Side-chain substitutions in a minibinder against a Pseudomonas phage tail assembly chaperone-like protein

The starting design is a 79-residue minibinder that lays its first strand alongside a strand of its target, a phage tail assembly chaperone-like domain-containing protein from Pseudomonas. All structures and binding outcomes here are computed, not measured.

Target sequence: MKYFHNPQTGNVNAYEDDAPAHFISAGLVPMSDEEVQAYIQSATAPTTTKADDERKWRDAELVSLMWLRERHRDQREIGGHTTLTAEQFGELLVYIQALRDWPQSPDFPDTQHRPVAPSWIAEHTQ

Starting design: RPRRPEHPVARKVNTIILSPGFIVTAVAEQDAVTGDWWWYYDLLRAGAAEPVRTESDEPGTDADAVAGFRAAEEAARLQ

In silico complex, binder last:
């Protein structure tokens, strides 16, 4: 995904990496991955609640992890080497489930009580 | 009234417009047999169970698909 900030609206537009240039609106400013994360986590529009912002964070986190789960399943189906160990895959599934359930937690939407990612996640999400 | 054909897709363009209170997802697809473009967008407000879809109802050109994307952006701007 390529992310762009619209300075006129404050919105963020995301396009698939192969999107033709003429589909991308004029006047958009490219965003880094760090800027995208900051935008999602810091959204404060008057028409939204903290719960709405926290759901967006949770949804974005789930999207970022989907390919790890699908790769492991594919590797298991083929047989032989898997990039994640069985223990890591179990931890990934536990984390994914915790993220799915996060909006139902009594601690939601307190960002300090978010489900905690396995420490190895950052090594594999780059 | 002609319906969109069930043909392979030669090209697909996606965009997602993110705001704290809503998500707009826009899709444009080019029919591999006819070369015609078809587009839609979904507006999902935070807390809503279902998106609201707006879509083309006839075959179009590349420029019509781009216009569909601009309509999605305008819908996002008006929220």
């Amino acid at each position: 995904m390529k992310y762009f900030h619209n300075p006129q609206t404050g919105n963020v537009n995301a396009y698939e990496d192969d999107a033709p240039a003429h589909f991308i609106s004029a006047g958009l400013v490219p965003m880094s991955d760090e800027e995208v994360q900051a935008y999602i986590q810091s959204a404060t529009a008057p028409t939204t609640t903290k719960a709405d912002d926290e759901r967006k964070w949770r949804d974005a986190e789930l999207v970022s992890l989907m390919w790890l789960r699908e790769r492991h399943r594919d590797q298991r189906e083929i047989g032989g080497h898997t990039t994640l160990t069985a223990e890591q895959f179990g931890e990934l599934l536990v984390y994914i489930q915790a993220l799915r359930d996060w909006p139902q937690s009594p601690d939601f939407p307190d960002t300090q009580h978010r489900p905690v990612a396995p420490s190895w996640i950052a090594e594999h999400t780059q | 009234r002609p319906r969109r054909p069930e043909h392979p897709v030669a090209r697909k363009v996606n965009t997602i417009i993110l705001s704290p209170g809503f998500i707009v997802t826009a899709v444009a697809e080019q029919d591999a047999v006819t070369g015609d473009w078809w587009w839609y967008y979904d507006l999902l407000r935070a807390g809503a169970a279902e998106p609201v879809r707006t879509e083309s109802d006839e075959p179009g050109t590349d420029a019509d698909a781009v216009a569909g994307f601009r309509a999605a952006e305008e819908a996002a701007r008006l929220q």

The backbones of binder Ile16 and Leu18 hydrogen-bond to those of target Ala14 and Val12. Binder Val13, Ala28, Trp37, Ala65, Val66 and Phe69 form a hydrophobic pocket around target Phe23. Along the binder's helix, Asp62, Arg70 and Glu73 add hydrogen bonds, and Arg77 rests on target Thr9.

Each design below modifies the parent sequence, meaning the best so far, and is compared with it. Residues belong to the binder unless marked as the target's.

1. Problem: Leu18 packs against target Val12 and Tyr39, while Phe22 in the second strand grazes target Asn11. What does Leu18Asp + Phe22Asp do? Solution: The predicted effect is neutral, so the parent sequence stays. Asp18 keeps the backbone bond and hydrogen-bonds to target Tyr39 but no longer packs against target Val12. The binder shifts, and new polar contacts may offset those lost.

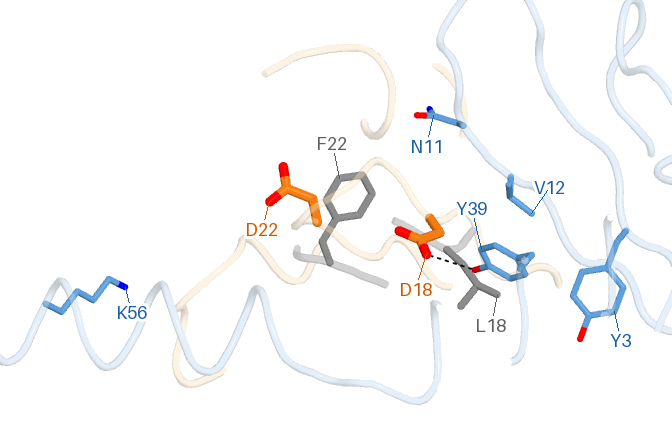
Leu18Asp + Phe22Asp near target Asn11, Val12 and Tyr39, with old side chains gray, new ones orange and target residues blue. The close-ups each come from a single predicted structure, whose polar contacts are dashed; a bond that most other predictions lack is treated as absent in the text.

2. Problem: Ile17 lies against target Asn11 and Asn13, and Val66 against target Phe23. How does Ile17Ala + Val66Arg fare? Solution: The predicted effect is strongly negative. The binder cannot be placed with confidence. Alanine probably strips packing from the strand while arginine brings charge to the pocket, though their shares cannot be separated.

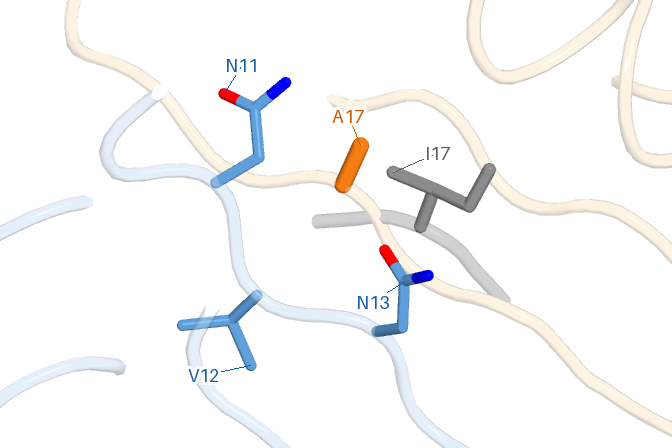
Ile17Ala beside target Asn11, Val12 and Asn13.

3. Problem: On the first strand, Lys12 has no lasting target contact and Ser19 brushes target Asn11 and Tyr39. What follows from Lys12Arg + Ser19Asn? Solution: The pair is neutral in the prediction and is not kept. Arg12 forms a salt bridge with target Asp74, and Asn19 bonds to target Asn11. The helix loses hydrogen bonds to target Tyr15 and Ser25, which may cancel the gains.

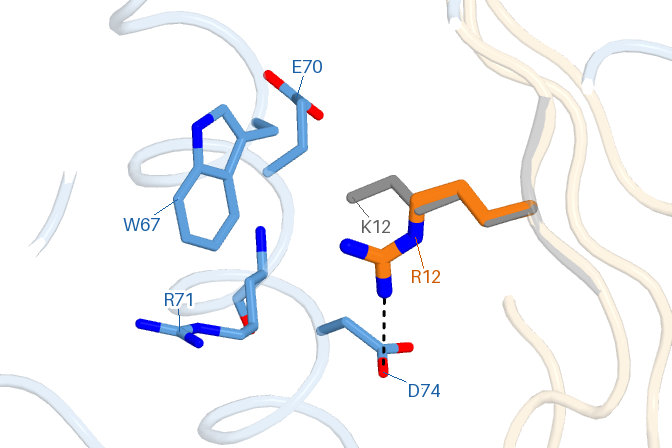
Lys12Arg with target Trp67, Glu70, Arg71 and Asp74, the old binder overlaid on the new pose.

4. Problem: Arg11 just reaches target Pro20, and Leu18 sits against target Val12 and Tyr39. What comes of Arg11Gln + Leu18Val? Solution: This design has a negative predicted effect. Gln11 makes the same faint contact, but the binder moves and Val18 loses the packing against target Val12. Valine may be too short here, with no polar group to compensate.

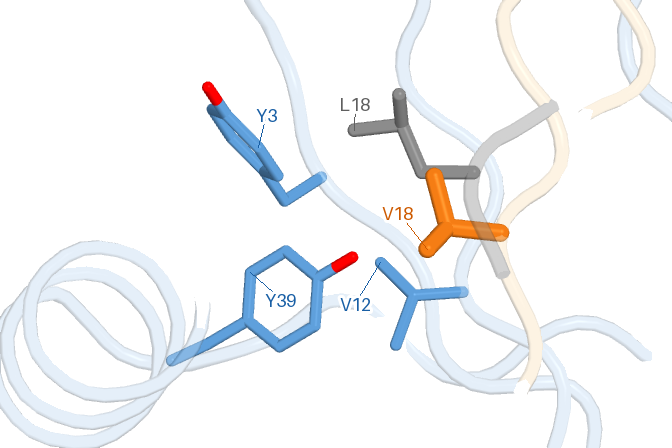
Leu18Val among target Tyr3, Val12 and Tyr39.

5. Problem: Ala28 in the second strand and Ala65 in the helix both touch target Phe23. What happens with Ala28Leu + Ala65Val? Solution: The effect is predicted to be strongly negative. No reliable arrangement of the complex emerges. The larger side chains probably fill space that the target's ring needs.

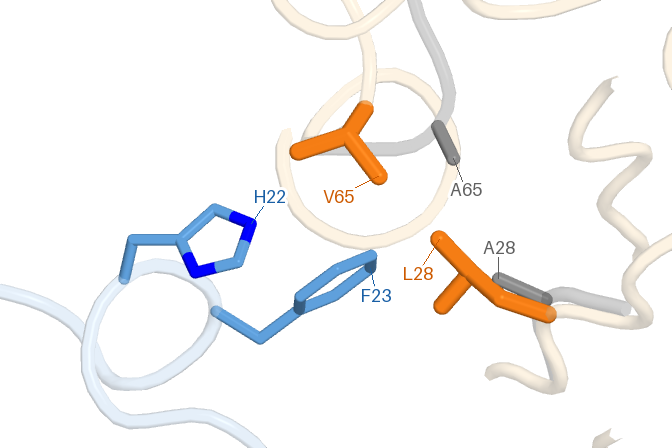
Ala28Leu + Ala65Val near target His22 and Phe23, the variant overlaid on the earlier pose.

6. Problem: Leu18 contacts target Val12 and Tyr39, whereas Ile23 in the second strand has no stable target partner. What does Leu18Ile + Ile23Val do? Solution: The predicted effect is positive, and this becomes the parent sequence. In a shifted pose, Ile18 keeps the strand pairing, adds a backbone hydrogen bond to target Tyr39 and packs against target Tyr39 and Ile40. Ile17 and Phe69 lose contact with target Asn13 and Tyr15, respectively. Val23 stays out of the interface, making Ile18 the likelier, though unproven, cause.

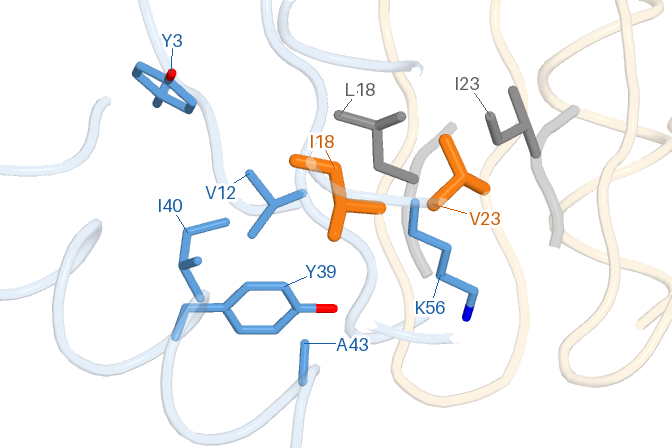
Leu18Ile + Ile23Val with target Val12, Tyr39, Ile40 and Ala43.

7. Problem: Ser19 now hydrogen-bonds to target Asn11, and loop residue Gly47 makes no regular target contact. How does Ser19Glu + Gly47Glu compare? Solution: Its predicted effect is strongly negative. The binder's position is uncertain, leaving no contacts to interpret. One possibility is that a long, charged glutamate fits poorly where neutral serine or asparagine can bond.

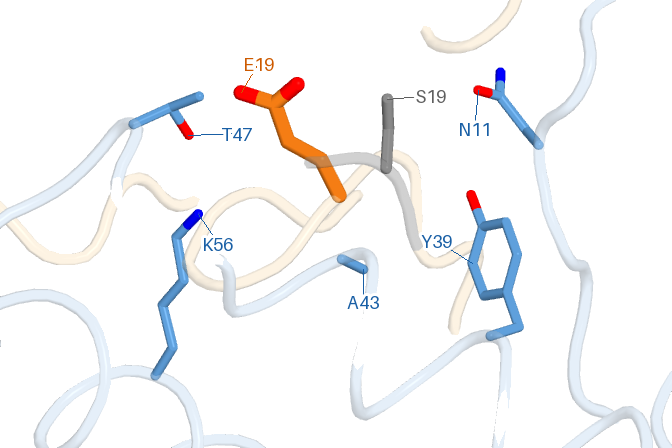
Ser19Glu near target Asn11, Tyr39 and Ala43, the variant overlaid on the earlier pose.

8. Problem: Ile18 packs against target Tyr39 and Ile40, and Phe69 against target Phe23. What is the result of Ile18Arg + Phe69Ile? Solution: A strongly negative effect is predicted. The complex has no trustworthy pose. Arginine's length and charge may suit the strand's end poorly, and losing an aromatic wall may loosen the pocket.

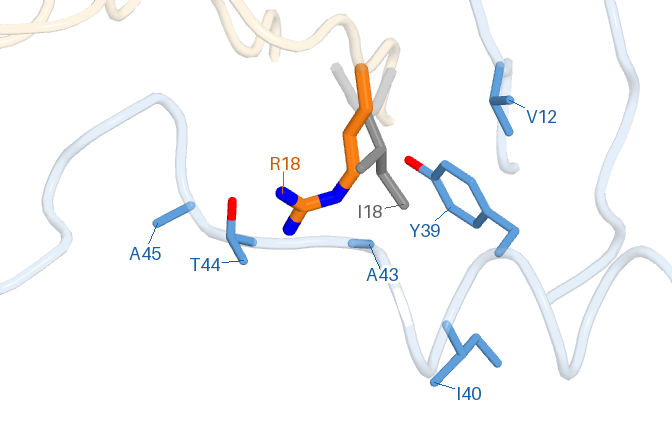
Ile18Arg beside target Val12, Tyr39, Ile40 and Ala43.

9. Problem: Val9 lies in a loop without steady target contact, while Val66 touches target Phe23. What does Val9Arg + Val66Arg bring? Solution: The predicted effect is negative. Arg9 finds no partner, and Arg66 lies against target His22 and Phe23. The binder shifts, gaining a backbone bond to target Ala43, but target His22 loses its packing with Asp62 and its bond from Arg70. A long cation may disturb the pocket's rim.

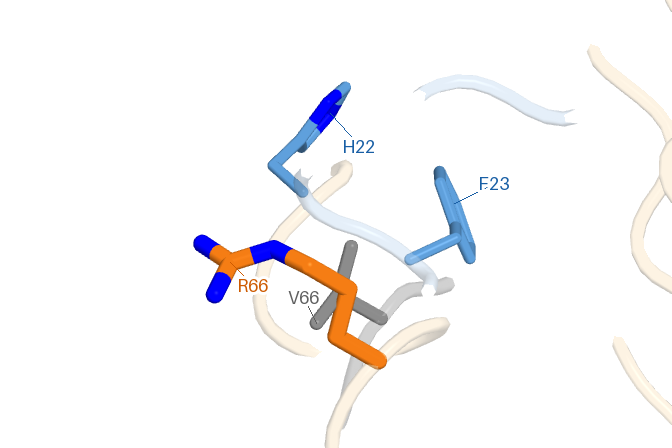
Val66Arg beside target His22 and Phe23.

10. Problem: Val66 and Phe69 both line the pocket for target Phe23. How does Val66Lys + Phe69Leu fare? Solution: The pair comes out negative in the prediction. Both new residues still reach the ring, but Ala28 no longer does, and Thr15 and Arg70 lose bonds to the backbone of target Ala14 and His22. The reshaped pocket seems to seat the binder differently.

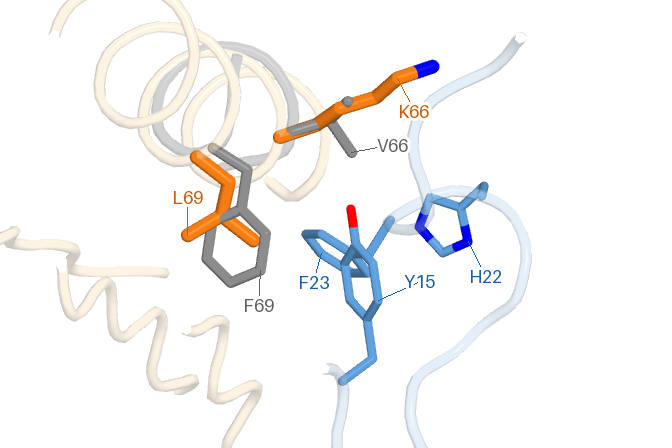
Val66Lys + Phe69Leu with target Tyr15, His22 and Phe23.

11. Problem: Asn14 hydrogen-bonds to target Glu16, and Ile18 rests on target Tyr39 and Ile40. What happens with Asn14Arg + Ile18Met? Solution: A positive effect is predicted, and both substitutions enter the parent sequence. Arg14 makes a salt bridge with target Glu16. Met18 packs against target Val12 and Tyr39, giving up the hydrogen bond to the latter, while Ile17 and Phe69 regain target Asn13 and Tyr15. Charge pairing is a plausible reason, although neither substitution is tested alone.

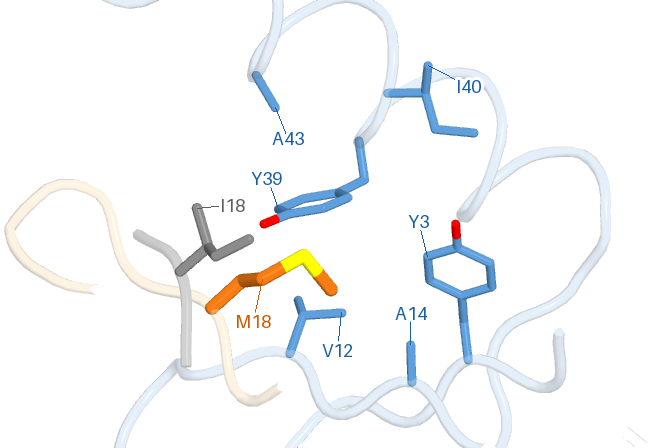
Ile18Met among target Val12, Ala14, Tyr39 and Ile40.

12. Problem: Thr15 bonds to the backbone of target Ala14 and touches target Tyr15, while Met18 covers target Val12 and Tyr39. What does Thr15Leu + Met18Leu do? Solution: The predicted effect is neutral, and the parent sequence stands. Leu15 packs against target Asn13 and Tyr15, and Leu18 against target Tyr39 alone. Broader packing at position 15 may balance the lost hydroxyl bond and other contacts.

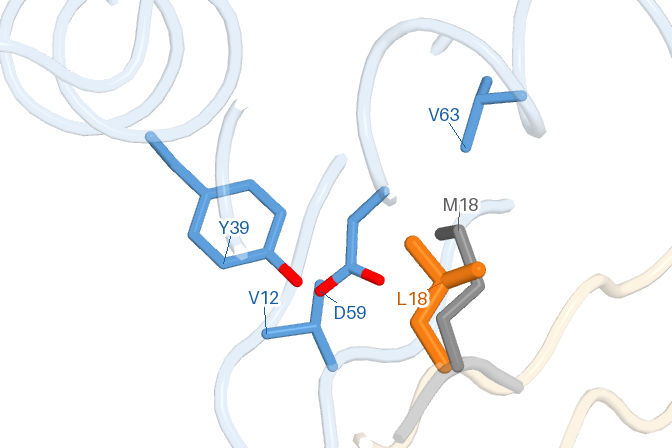
Met18Leu near target Val12 and Tyr39, the old binder overlaid on the new pose.

13. Problem: Arg70 bonds to the backbone of target His22 and Phe23 and leans on target Ser25. Loop residue Ala46 has no settled target contact. What comes of Ala46Met + Arg70Asn? Solution: With a neutral predicted effect, the design is set aside. Met46 stays free and Asn70 only skims target Ser25. Arginine's bonds appear dispensable, perhaps because Val66 now touches target His22 and Glu73 bonds to target Asn6.

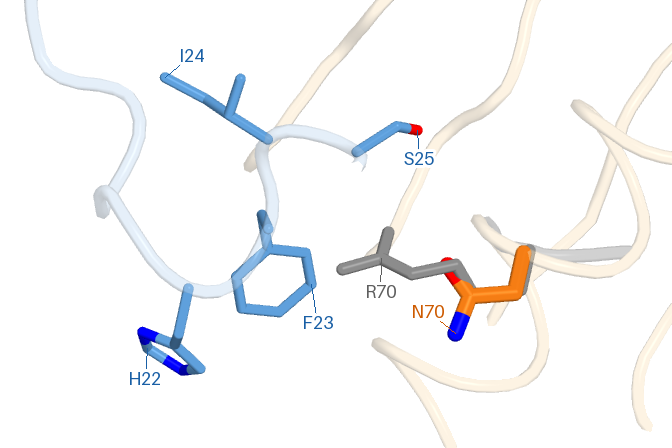
Arg70Asn beside target His22, Phe23, Ile24 and Ser25.

14. Problem: Met18 lies on target Val12 and Tyr39, and Asp62 hydrogen-bonds to target His22. How does Met18Leu + Asp62Glu compare? Solution: Here the predicted effect is negative. Leu18 loses the packing against target Val12. Glu62 keeps its bond and also reaches target Phe23, but the binder moves, and Arg70 and Glu73 let go of target Ser25. Either the longer acid or the reduced strand packing could be responsible.

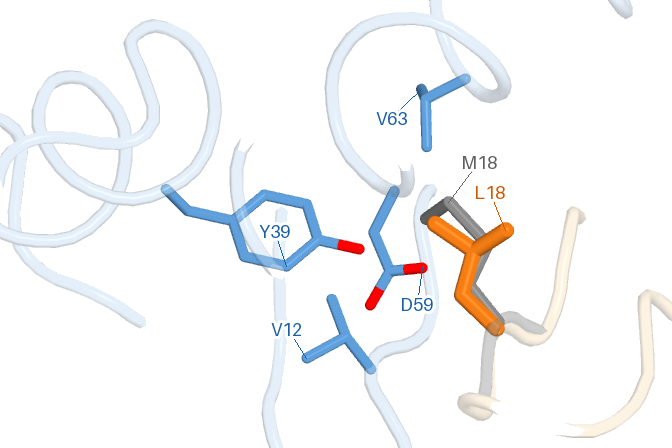
Met18Leu with target Val12, Tyr39, Asp59 and Val63, the old binder overlaid on the new pose.

15. Problem: Arg77 rests on target Thr9, and loop residue Glu50 has no persistent target partner. What follows from Glu50Asp + Arg77Glu? Solution: The effect is predicted to be negative. Glu77 still touches target Thr9 and Asp50 remains free, so the contacts do not explain it. Reversing a charge one helical turn from Glu73 may be unfavorable.

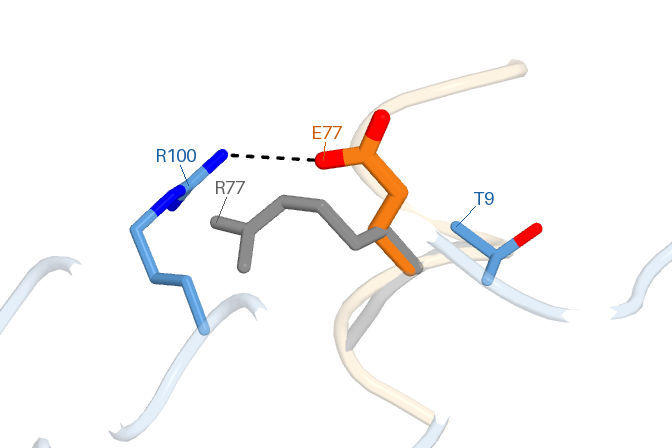
Arg77Glu with target Thr9 and Arg100, the old binder overlaid on the new pose.

16. Problem: Glu73 hydrogen-bonds to target Tyr15 and Ser25, while Arg45 in the third strand makes no lasting target contact. What does Arg45Leu + Glu73Gln do? Solution: The predicted effect is strongly negative. Gln73 bonds to target Asn13 and Ser25 in a shifted pose, and Arg70 loses its contacts. A carboxylate may hold the two target hydroxyls better than an amide can, though Leu45, still outside the interface, could matter indirectly.

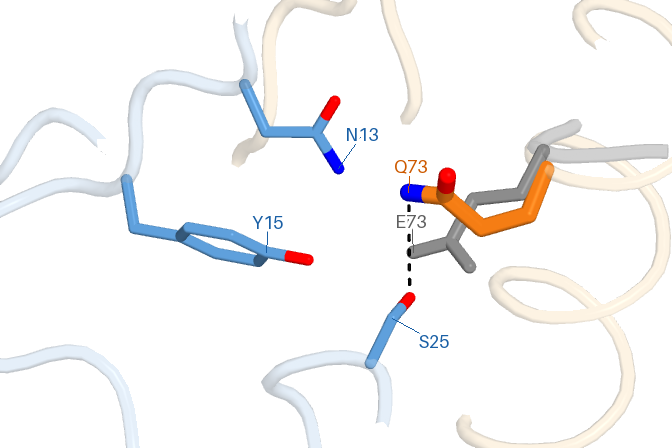
Glu73Gln among target Asn13, Tyr15 and Ser25.

17. Problem: Met18 packs against target Val12 and Tyr39, and loop residue Ala49 has no regular target contact. What is the result of Met18Leu + Ala49Ser? Solution: This pair is strongly negative in the prediction. Leu18 keeps methionine's contacts and Ser49 adds none. Ile17 and Phe69 slip off target Asn13 and Tyr15, but the same losses accompany a gain in design 6, so the contacts leave this drop unexplained.

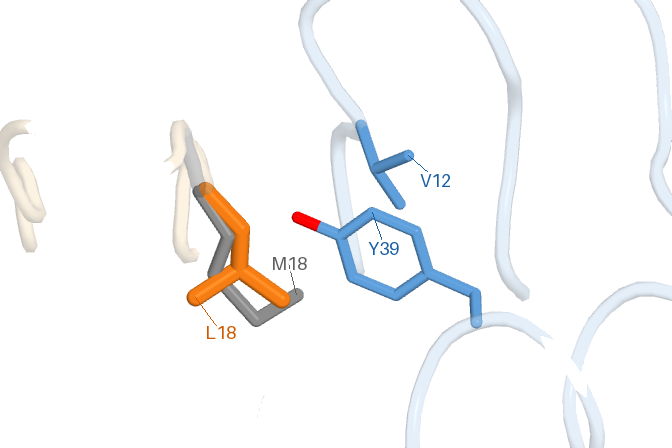
Met18Leu beside target Val12 and Tyr39, the old binder overlaid on the new pose.

18. Problem: Val13 touches target Pro20 and Phe23, while Ala48 sits in a loop outside the interface. How does Val13Leu + Ala48Tyr fare? Solution: A strongly negative effect is predicted. Leu13 keeps both partners and Tyr48 finds none. Arg11 and Arg14 gain bonds to the target's backbone, yet Ala28 loses target Phe23. The larger leucine may keep that ring from settling into the pocket, though a role for Tyr48 is not excluded.

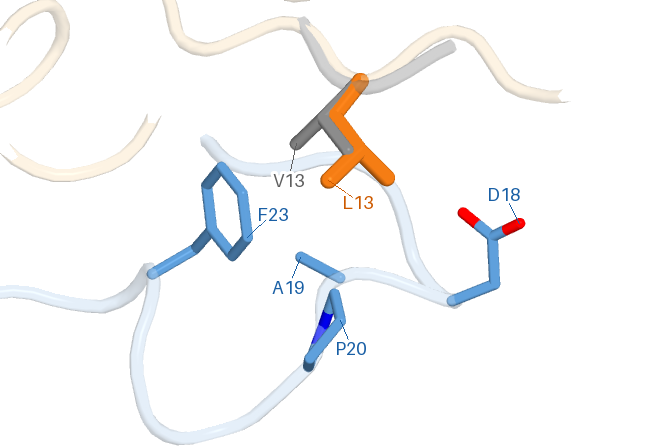
Val13Leu near target Asp18, Ala19, Pro20 and Phe23, the old binder overlaid on the new pose.

19. Problem: Thr15 contacts target Ala14 and Tyr15, and Met18 contacts target Val12 and Tyr39. What happens with Thr15Leu + Met18Ile? Solution: The predicted effect is positive, and both substitutions are kept. Leu15 packs against target Asn13 and Tyr15, and Ile18 restores the backbone hydrogen bond to target Tyr39. Ser19 bonds to target Asn11 and Pro20 meets target Ala43. Design 12 differs only by having leucine at position 18, so isoleucine accounts for the advantage over it, probably by seating the strand's end better.

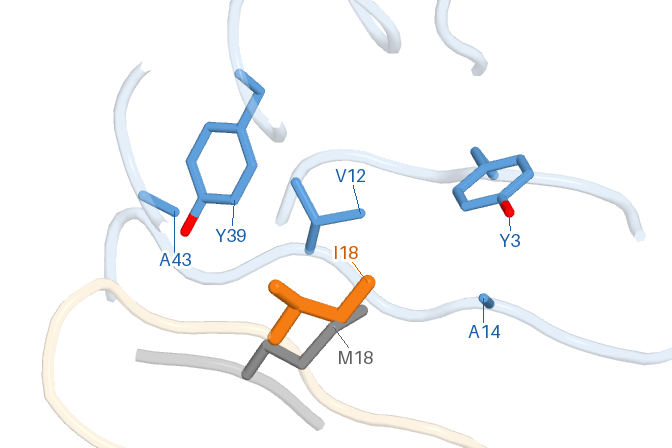
Met18Ile among target Tyr3, Val12, Ala14, Tyr39 and Ala43.

Design 19 is the best overall. It carries Asn14Arg + Thr15Leu + Leu18Ile + Ile23Val, a set whose predicted effect relative to the start is strongly positive, and its interface is modelled with confidence.

Final design: RPRRPEHPVARKVRLIIISPGFVVTAVAEQDAVTGDWWWYYDLLRAGAAEPVRTESDEPGTDADAVAGFRAAEEAARLQ

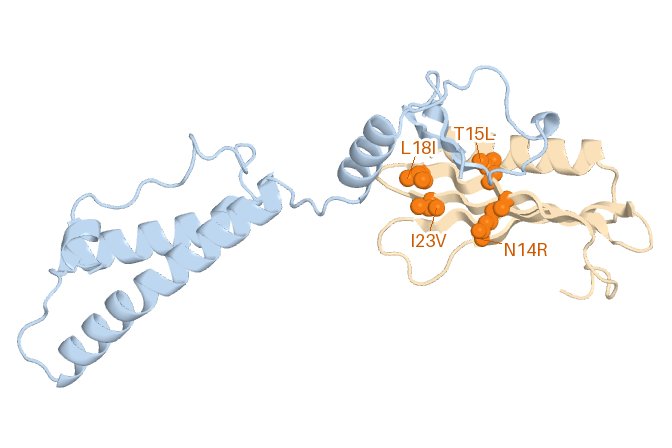
The whole final complex, with the target pale blue, the binder pale orange and side chains that differ from the start as orange spheres.

The predictions favor a binder whose first strand pairs with target Ala14 and Val12 through positions 16 and 18. Along it, they favor arginine at 14 opposite target Glu16, and leucine at 15 over target Asn13 and Tyr15, combined with isoleucine at 18 against target Tyr39. Isoleucine at 17 and a small, neutral polar residue at 19 suit target Asn11. Designs carrying alanine at 17, valine or arginine at 18, or glutamate at 19 fare worse.

Around target Phe23, the predictions favor a hydrophobic pocket that leaves room for the ring: valines at 13 and 66, alanines at 28 and 65, and aromatic walls from Phe69 and the unvaried Trp37. Nearby they favor Asp62 for target His22, Glu73 for target Ser25 and Arg77 by target Thr9, while position 70 tolerates asparagine. Because substitutions come in pairs, the cautions are inferences: avoid crowding the pocket, placing a long cation at 66, removing the ring at 69, neutralizing 73 or reversing the charge at 77.